A phenylalanine on a loop, near several other aromatic and aliphatic side chains, marked the middle of the site we examined. It belonged to a bacterial Holliday junction resolvase, a type of enzyme that cuts four-way DNA junctions, and our binder was a 67-residue minibinder. Nothing here was measured: structures and binding effects alike were computational predictions.

The target sequence: MAKGNYYKYKTKKFFEEQGYSVDFLERTYRVYAKGKLIPVKKDVFASDVLAMGNGEIIFVQVKGGKSTTGINIKKAIEEFNKYPFPDYVKRIIVIWRERAREPELLEVNNETLNTTTGNT

The starting binder: SPVFEENLRELEKLADSIIDSIREEMGGKISDEQIDELRETMSKQVKDLAKELKEKGEELDEEAEES

Backbone model:
Amino acid sequence: MAKGNYYKYKTKKFFEEQGYSVDFLERTYRVYAKGKLIPVKKDVFASDVLAMGNGEIIFVQVKGGKSTTGINIKKAIEEFNKYPFPDYVKRIIVIWRERAREPELLEVNNETLNTTTGNT
Amino acid sequence: SPVFEENLRELEKLADSIIDSIREEMGGKISDEQIDELRETMSKQVKDLAKELKEKGEELDEEAEES
């Protein structure tokens, strides 16, 4: 299993155990370059995963391994905020810290930008 | 460009599929107006993603010319 896919599958299982249906939002597209079609992967709608269930719609970014740094988490928040979603859609960053038994969940909205203290 | 148009079409289909799934999950809890709002937001992202894919192809061509 590719490293990036490992944490996506852990996240899928985490939400499925809570009654959500889960789709992956990374897709492979083709671009024409150098006289041929070259595959390119893209995260759609700023998200790795879409979780639906329990009357909720959740767009999810997944961070694990090397991607759990504060810089990468801040970038994920910025990506979510680039396109304001309606309030009834949840946007969550799922963080798999090394040796953690459970993921950390960071809900992103206009009022919870966690970088307002000491970061300019 | 046939590849650009195909990518755009595929992204639009994905957006529509997601909207259908959201409508099914939310049922009567979401109005047609709320769905239209989400569709507009997703449409902007689809257009931006299609542009990113086109720019990636141009970037790859520039790298090949520098080699």

The binder laid two helices, joined by a loop, across the target. That phenylalanine, the target's F45, touched both helices. A script chose swaps in the binder, and each mutant was compared with the incumbent, the best design up to that point.

## Mutant 1

L11Y + E52Q appeared, in the prediction, to impair binding. In the first helix, tyrosine 11 kept leucine's partners, the target's Y29 and V44. In the second, position 52 traded its salt bridge with the target's K42 for hydrogen bonds to K42 and Y83. Lost charge pairing or added bulk could have been responsible.

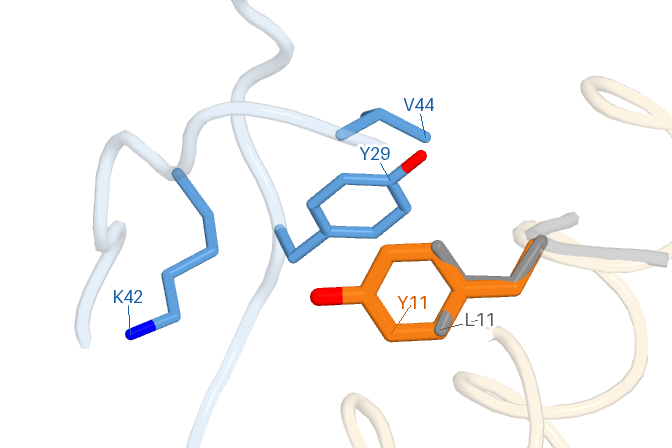
L11Y beside target Y29, K42 and V44, with the old side chain gray, the new one orange and target residues blue. The close-ups each come from a single predicted structure, whose polar contacts are dashed; the text follows the consensus of the predictions, so the two can differ.

## Mutant 2

T41I + Q45M made predicted binding no different. In the second helix, isoleucine 41 shifted from the target's F85 to P84 and P86, while methionine 45 kept glutamine's neighbours, target F45, Y83 and F85. Greasier side chains seemed to offer little extra here.

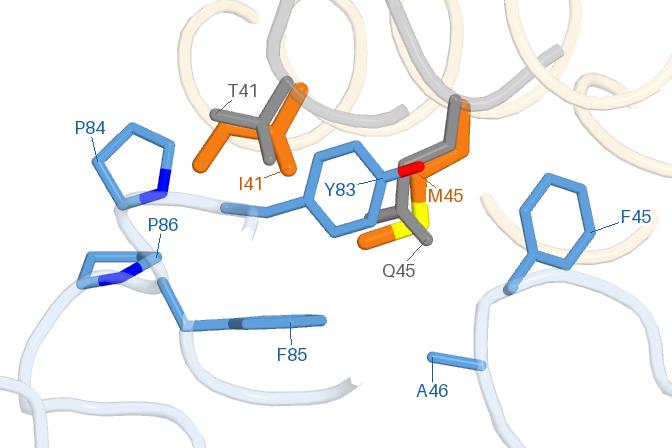
T41I + Q45M with target F45, Y83, P84, F85 and P86.

## Mutant 3

E37K gave a binder predicted to be on par with the incumbent. Glutamate had rested against the target's P86, whereas lysine found no lasting partner. That contact from the second helix was apparently dispensable.

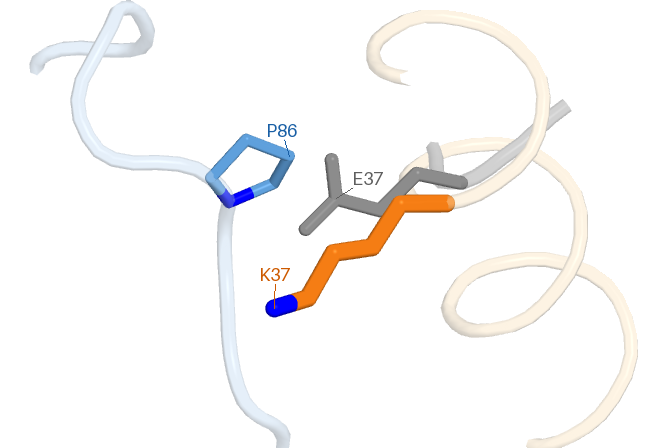
E37K near target P86.

## Mutant 4

With N7W + L38V, the modelled hold on the target was neither firmer nor looser. Tryptophan 7 stayed against the target's Y29 but lost asparagine's hydrogen bond to the R30 backbone. Valine 38 kept target F85 and P86 and added Y88 and V89. A gain and a loss may have cancelled, or neither mattered much.

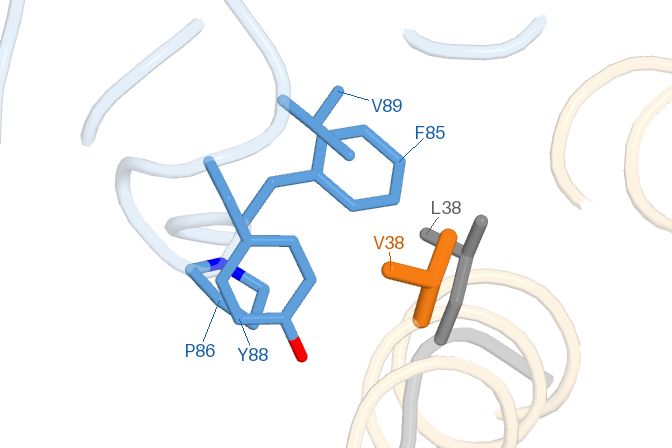
L38V with target F85, P86, Y88 and V89.

## Mutant 5

I30W appeared to improve computed binding. From the loop between the helices, isoleucine had reached only the target's Y88, while tryptophan also covered I57 and V89. Its broad ring plausibly buried more of this hydrophobic patch. Hydrogen bonds also formed from binder E37 to target Y88 and from binder Q45 to the target's P84 backbone. This mutant became the incumbent.

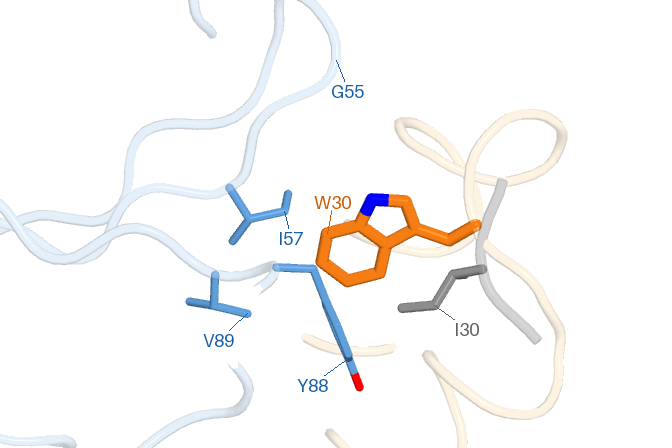
I30W with target G55, I57, Y88 and V89.

## Mutant 6

N7D + L14Q made predicted binding weaker. Aspartate 7 kept asparagine's contacts and gained a salt bridge to the target's R30, though binder E6 lost its own bridge to that arginine. Leucine 14 had nestled against target R27 and V44, but glutamine only grazed the surface. Losing that nonpolar contact from the first helix was a plausible cost, although the swaps were not separated.

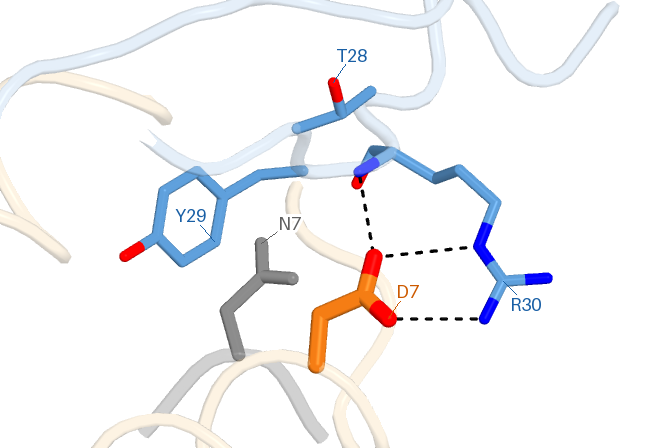
N7D with target T28, Y29 and R30.

## Mutant 7

L49Q was predicted to give a better binder than the incumbent. In the second helix, leucine had touched the target's V44 and Y83. Glutamine retained both, reached K42 and F45, and hydrogen-bonded to the F45 backbone. A loop can leave backbone groups available for pairing, which probably explains why an amide suited such a hydrophobic neighbourhood. The incumbent now carried I30W + L49Q.

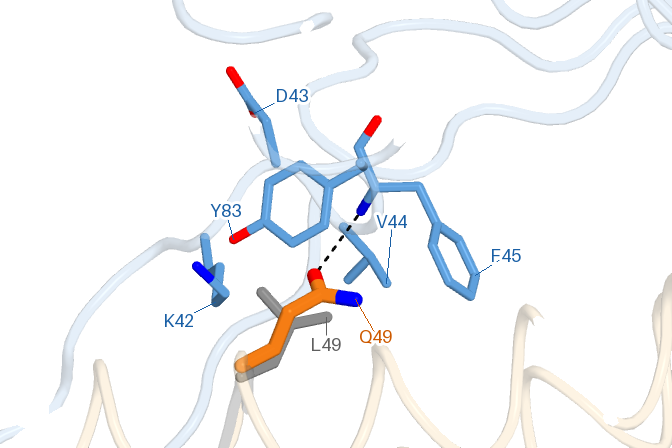
L49Q with target K42, V44, F45 and Y83.

## Mutant 8

E6Q + L53I left the modelled grip about where it was. Glutamine 6 gave up the salt bridge to the target's R30 and merely brushed it. Isoleucine 53 kept target Y29 but lost V31 and K42. The design seemed able to spare these contacts.

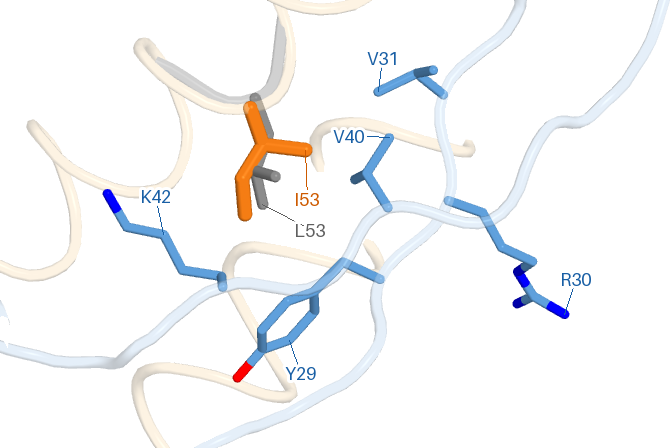
L53I with target Y29, V31 and K42.

## Mutant 9

L53I alone appeared to have no effect on predicted binding. Again, this second-helix position retained only the target's Y29. Read alongside the previous mutant, the result suggested that the binder's E6 salt bridge contributed little too.

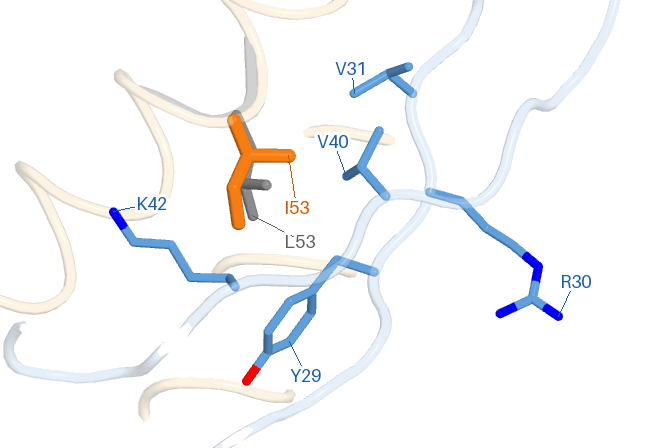
L53I with target Y29, R30, V31, V40 and K42.

## Mutant 10

A64K made computed binding no different. Near the end of the second helix, alanine had skimmed the target's K34, and lysine lay more fully against it. Extra contact between like charges at the edge of the site presumably offered little.

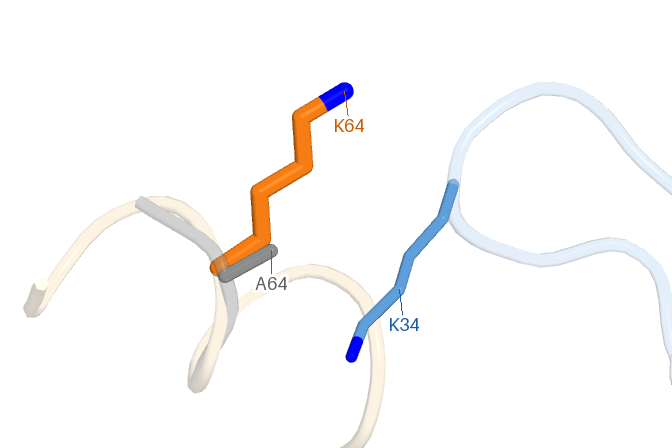
A64K beside target K34.

## Mutant 11

N7K + Q45E was predicted to give a poorer binder than the incumbent. Lysine 7 kept the hydrogen bond to the target's R30 backbone but left Y29. Glutamate 45 bonded to the backbone of target F45 and A46 instead of P84, while binder Q49 lost its bond to F45 and its contact with Y83. The glutamate may have displaced that useful neighbour, though the lysine could also have contributed.

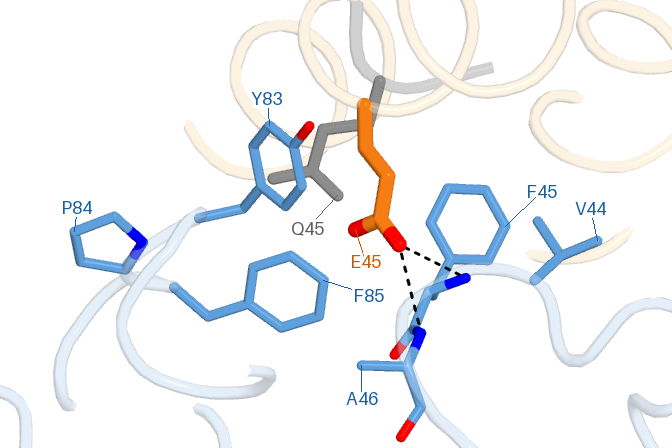
Q45E with target F45, A46, Y83 and P84.

## Mutant 12

With E25N + T41M, the predicted hold on the target was looser. In the first helix, the shorter asparagine 25 left the target's M52 and hydrogen-bonded to its S21. Methionine 41 spread from target F85 onto P84 and P86. Uncovering M52 might have hurt, but neither swap was tested alone.

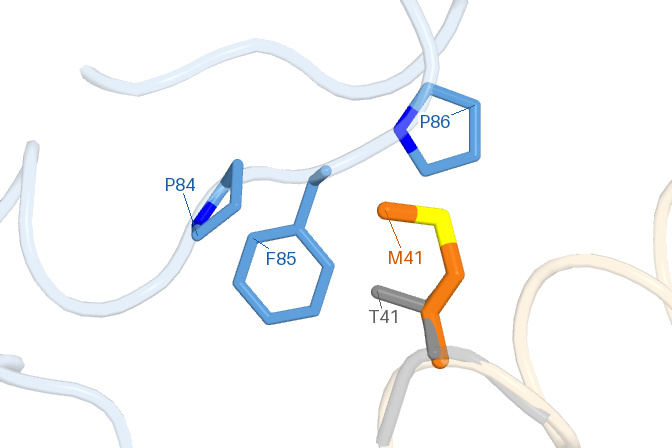
T41M with target P84, F85 and P86.

## Mutant 13

W30I + Q49M appeared to impair modelled binding. Isoleucine 30 kept the target's Y88 but lost I57. Methionine 49 touched the same residues as glutamine but could not donate its hydrogen bond to the target's F45 backbone. The result fitted both earlier gains, without showing which loss mattered more.

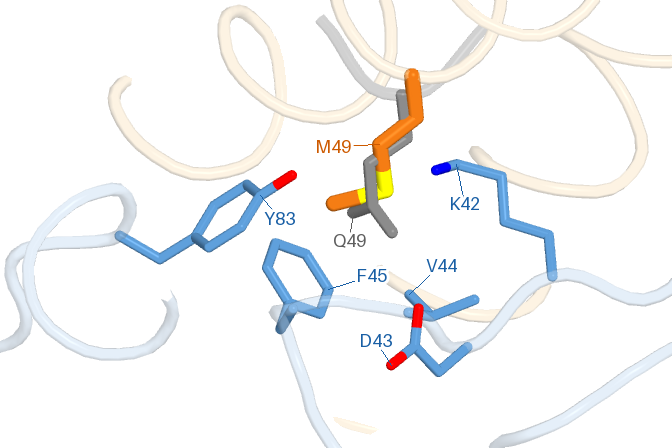
Q49M with target K42, V44, F45 and Y83.

## Mutant 14

I22L + Q34R made predicted binding stronger. In the first helix, leucine 22 added the target's M52 to its contact with I57. Early in the second helix, arginine 34 preserved glutamine's packing and backbone hydrogen bond with target Y88. Nearby, binder I18 reached target M52, and binder W30 bonded to the target's G55 backbone. A snugger fit around M52 was a reasonable explanation, but the credit belonged to the pair. Both swaps joined the incumbent.

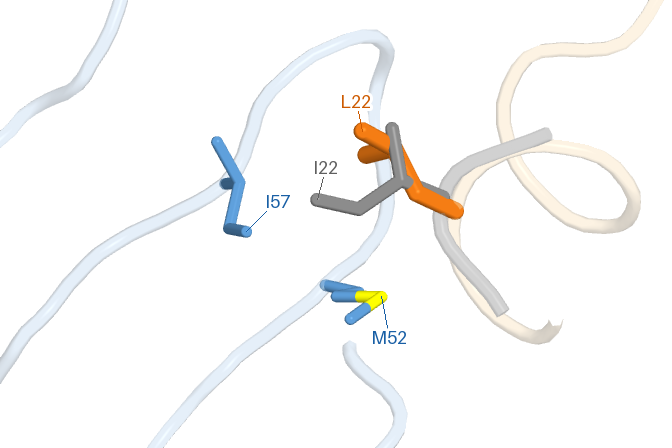
I22L with target M52 and I57.

## Mutant 15

L22P gave a binder expected to be poorer than the incumbent. Proline still touched the target's M52 and I57, although binder E25 slipped off M52. Proline lacks the backbone hydrogen that a helix needs, so strain in the first helix was a likely cause.

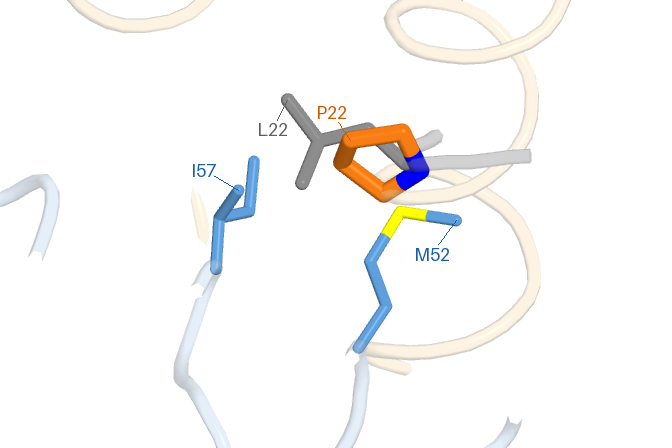
L22P with target M52 and I57.

## Mutant 16

L38Y loosened the computed hold on the target. Tyrosine kept the target's V89 and reached F59 and P86, but lost F85. The hydrogen bonds from binder W30 to target G55 and from binder R34 to target Y88 also disappeared. Since valine had been tolerated here in a paired swap, the ring was probably too bulky.

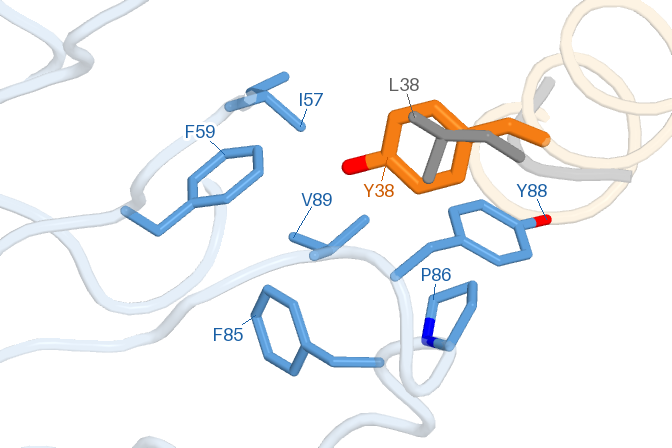
L38Y with target F59, F85, P86, Y88 and V89.

## Mutant 17

E10Y + K29E appeared to impair predicted binding. In the first helix, glutamate 10 had hardly met the target's Y29, whereas tyrosine lay against Y29 and R27 and hydrogen-bonded to R27. In the loop, position 29 stayed at the fringe of target G55 despite its reversed charge. The contacts did not explain the decline.

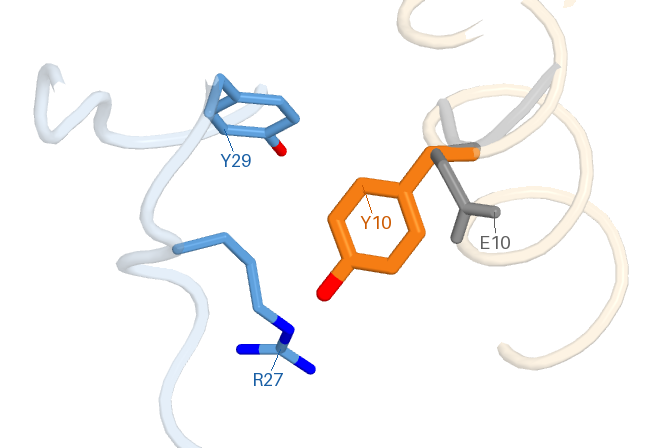
E10Y with target R27 and Y29.

## What the target wanted

The best design was mutant 14, carrying I22L + I30W + Q34R + L49Q. It was predicted to bind far better than the starting design, with a confidently modelled interface.

Its sequence: SPVFEENLRELEKLADSIIDSLREEMGGKWSDERIDELRETMSKQVKDQAKELKEKGEELDEEAEES

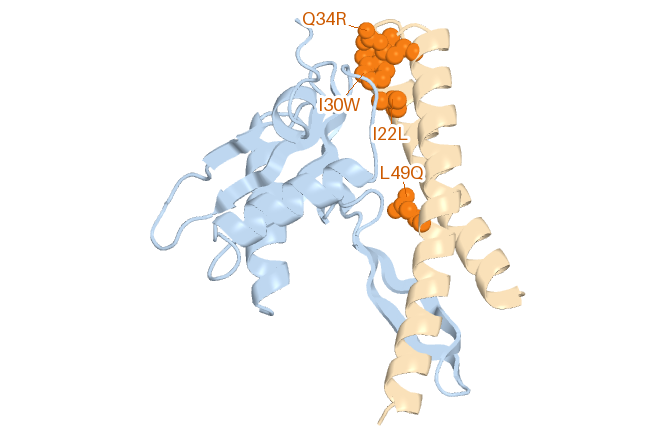
The final complex, with the target pale blue, the binder pale orange and side chains that differ from the start as orange spheres.

The predictions favored a hydrophobic face with well-placed hydrogen bonds to the target's backbone. The clearest preferences were a large aromatic at binder position 30, over target I57 and Y88, and glutamine at 49, paired with the target's F45 backbone. Leucine 22, against target M52 and I57, was favored together with arginine 34 beside target Y88. Position 38 suited a modest aliphatic side chain near target F85 and V89.

Binder I18, M42 and V46 supplied further nonpolar contact but were never varied. Paired swaps argued more tentatively for keeping binder L11, L14, E25, Q45 and E52, while positions 6, 37, 53 and 64 tolerated the changes tried.

The predictions went against proline at 22, a bulky ring at 38, and mutants that broke the backbone bond made by glutamine 49. Added contact alone was no guarantee of better predicted binding.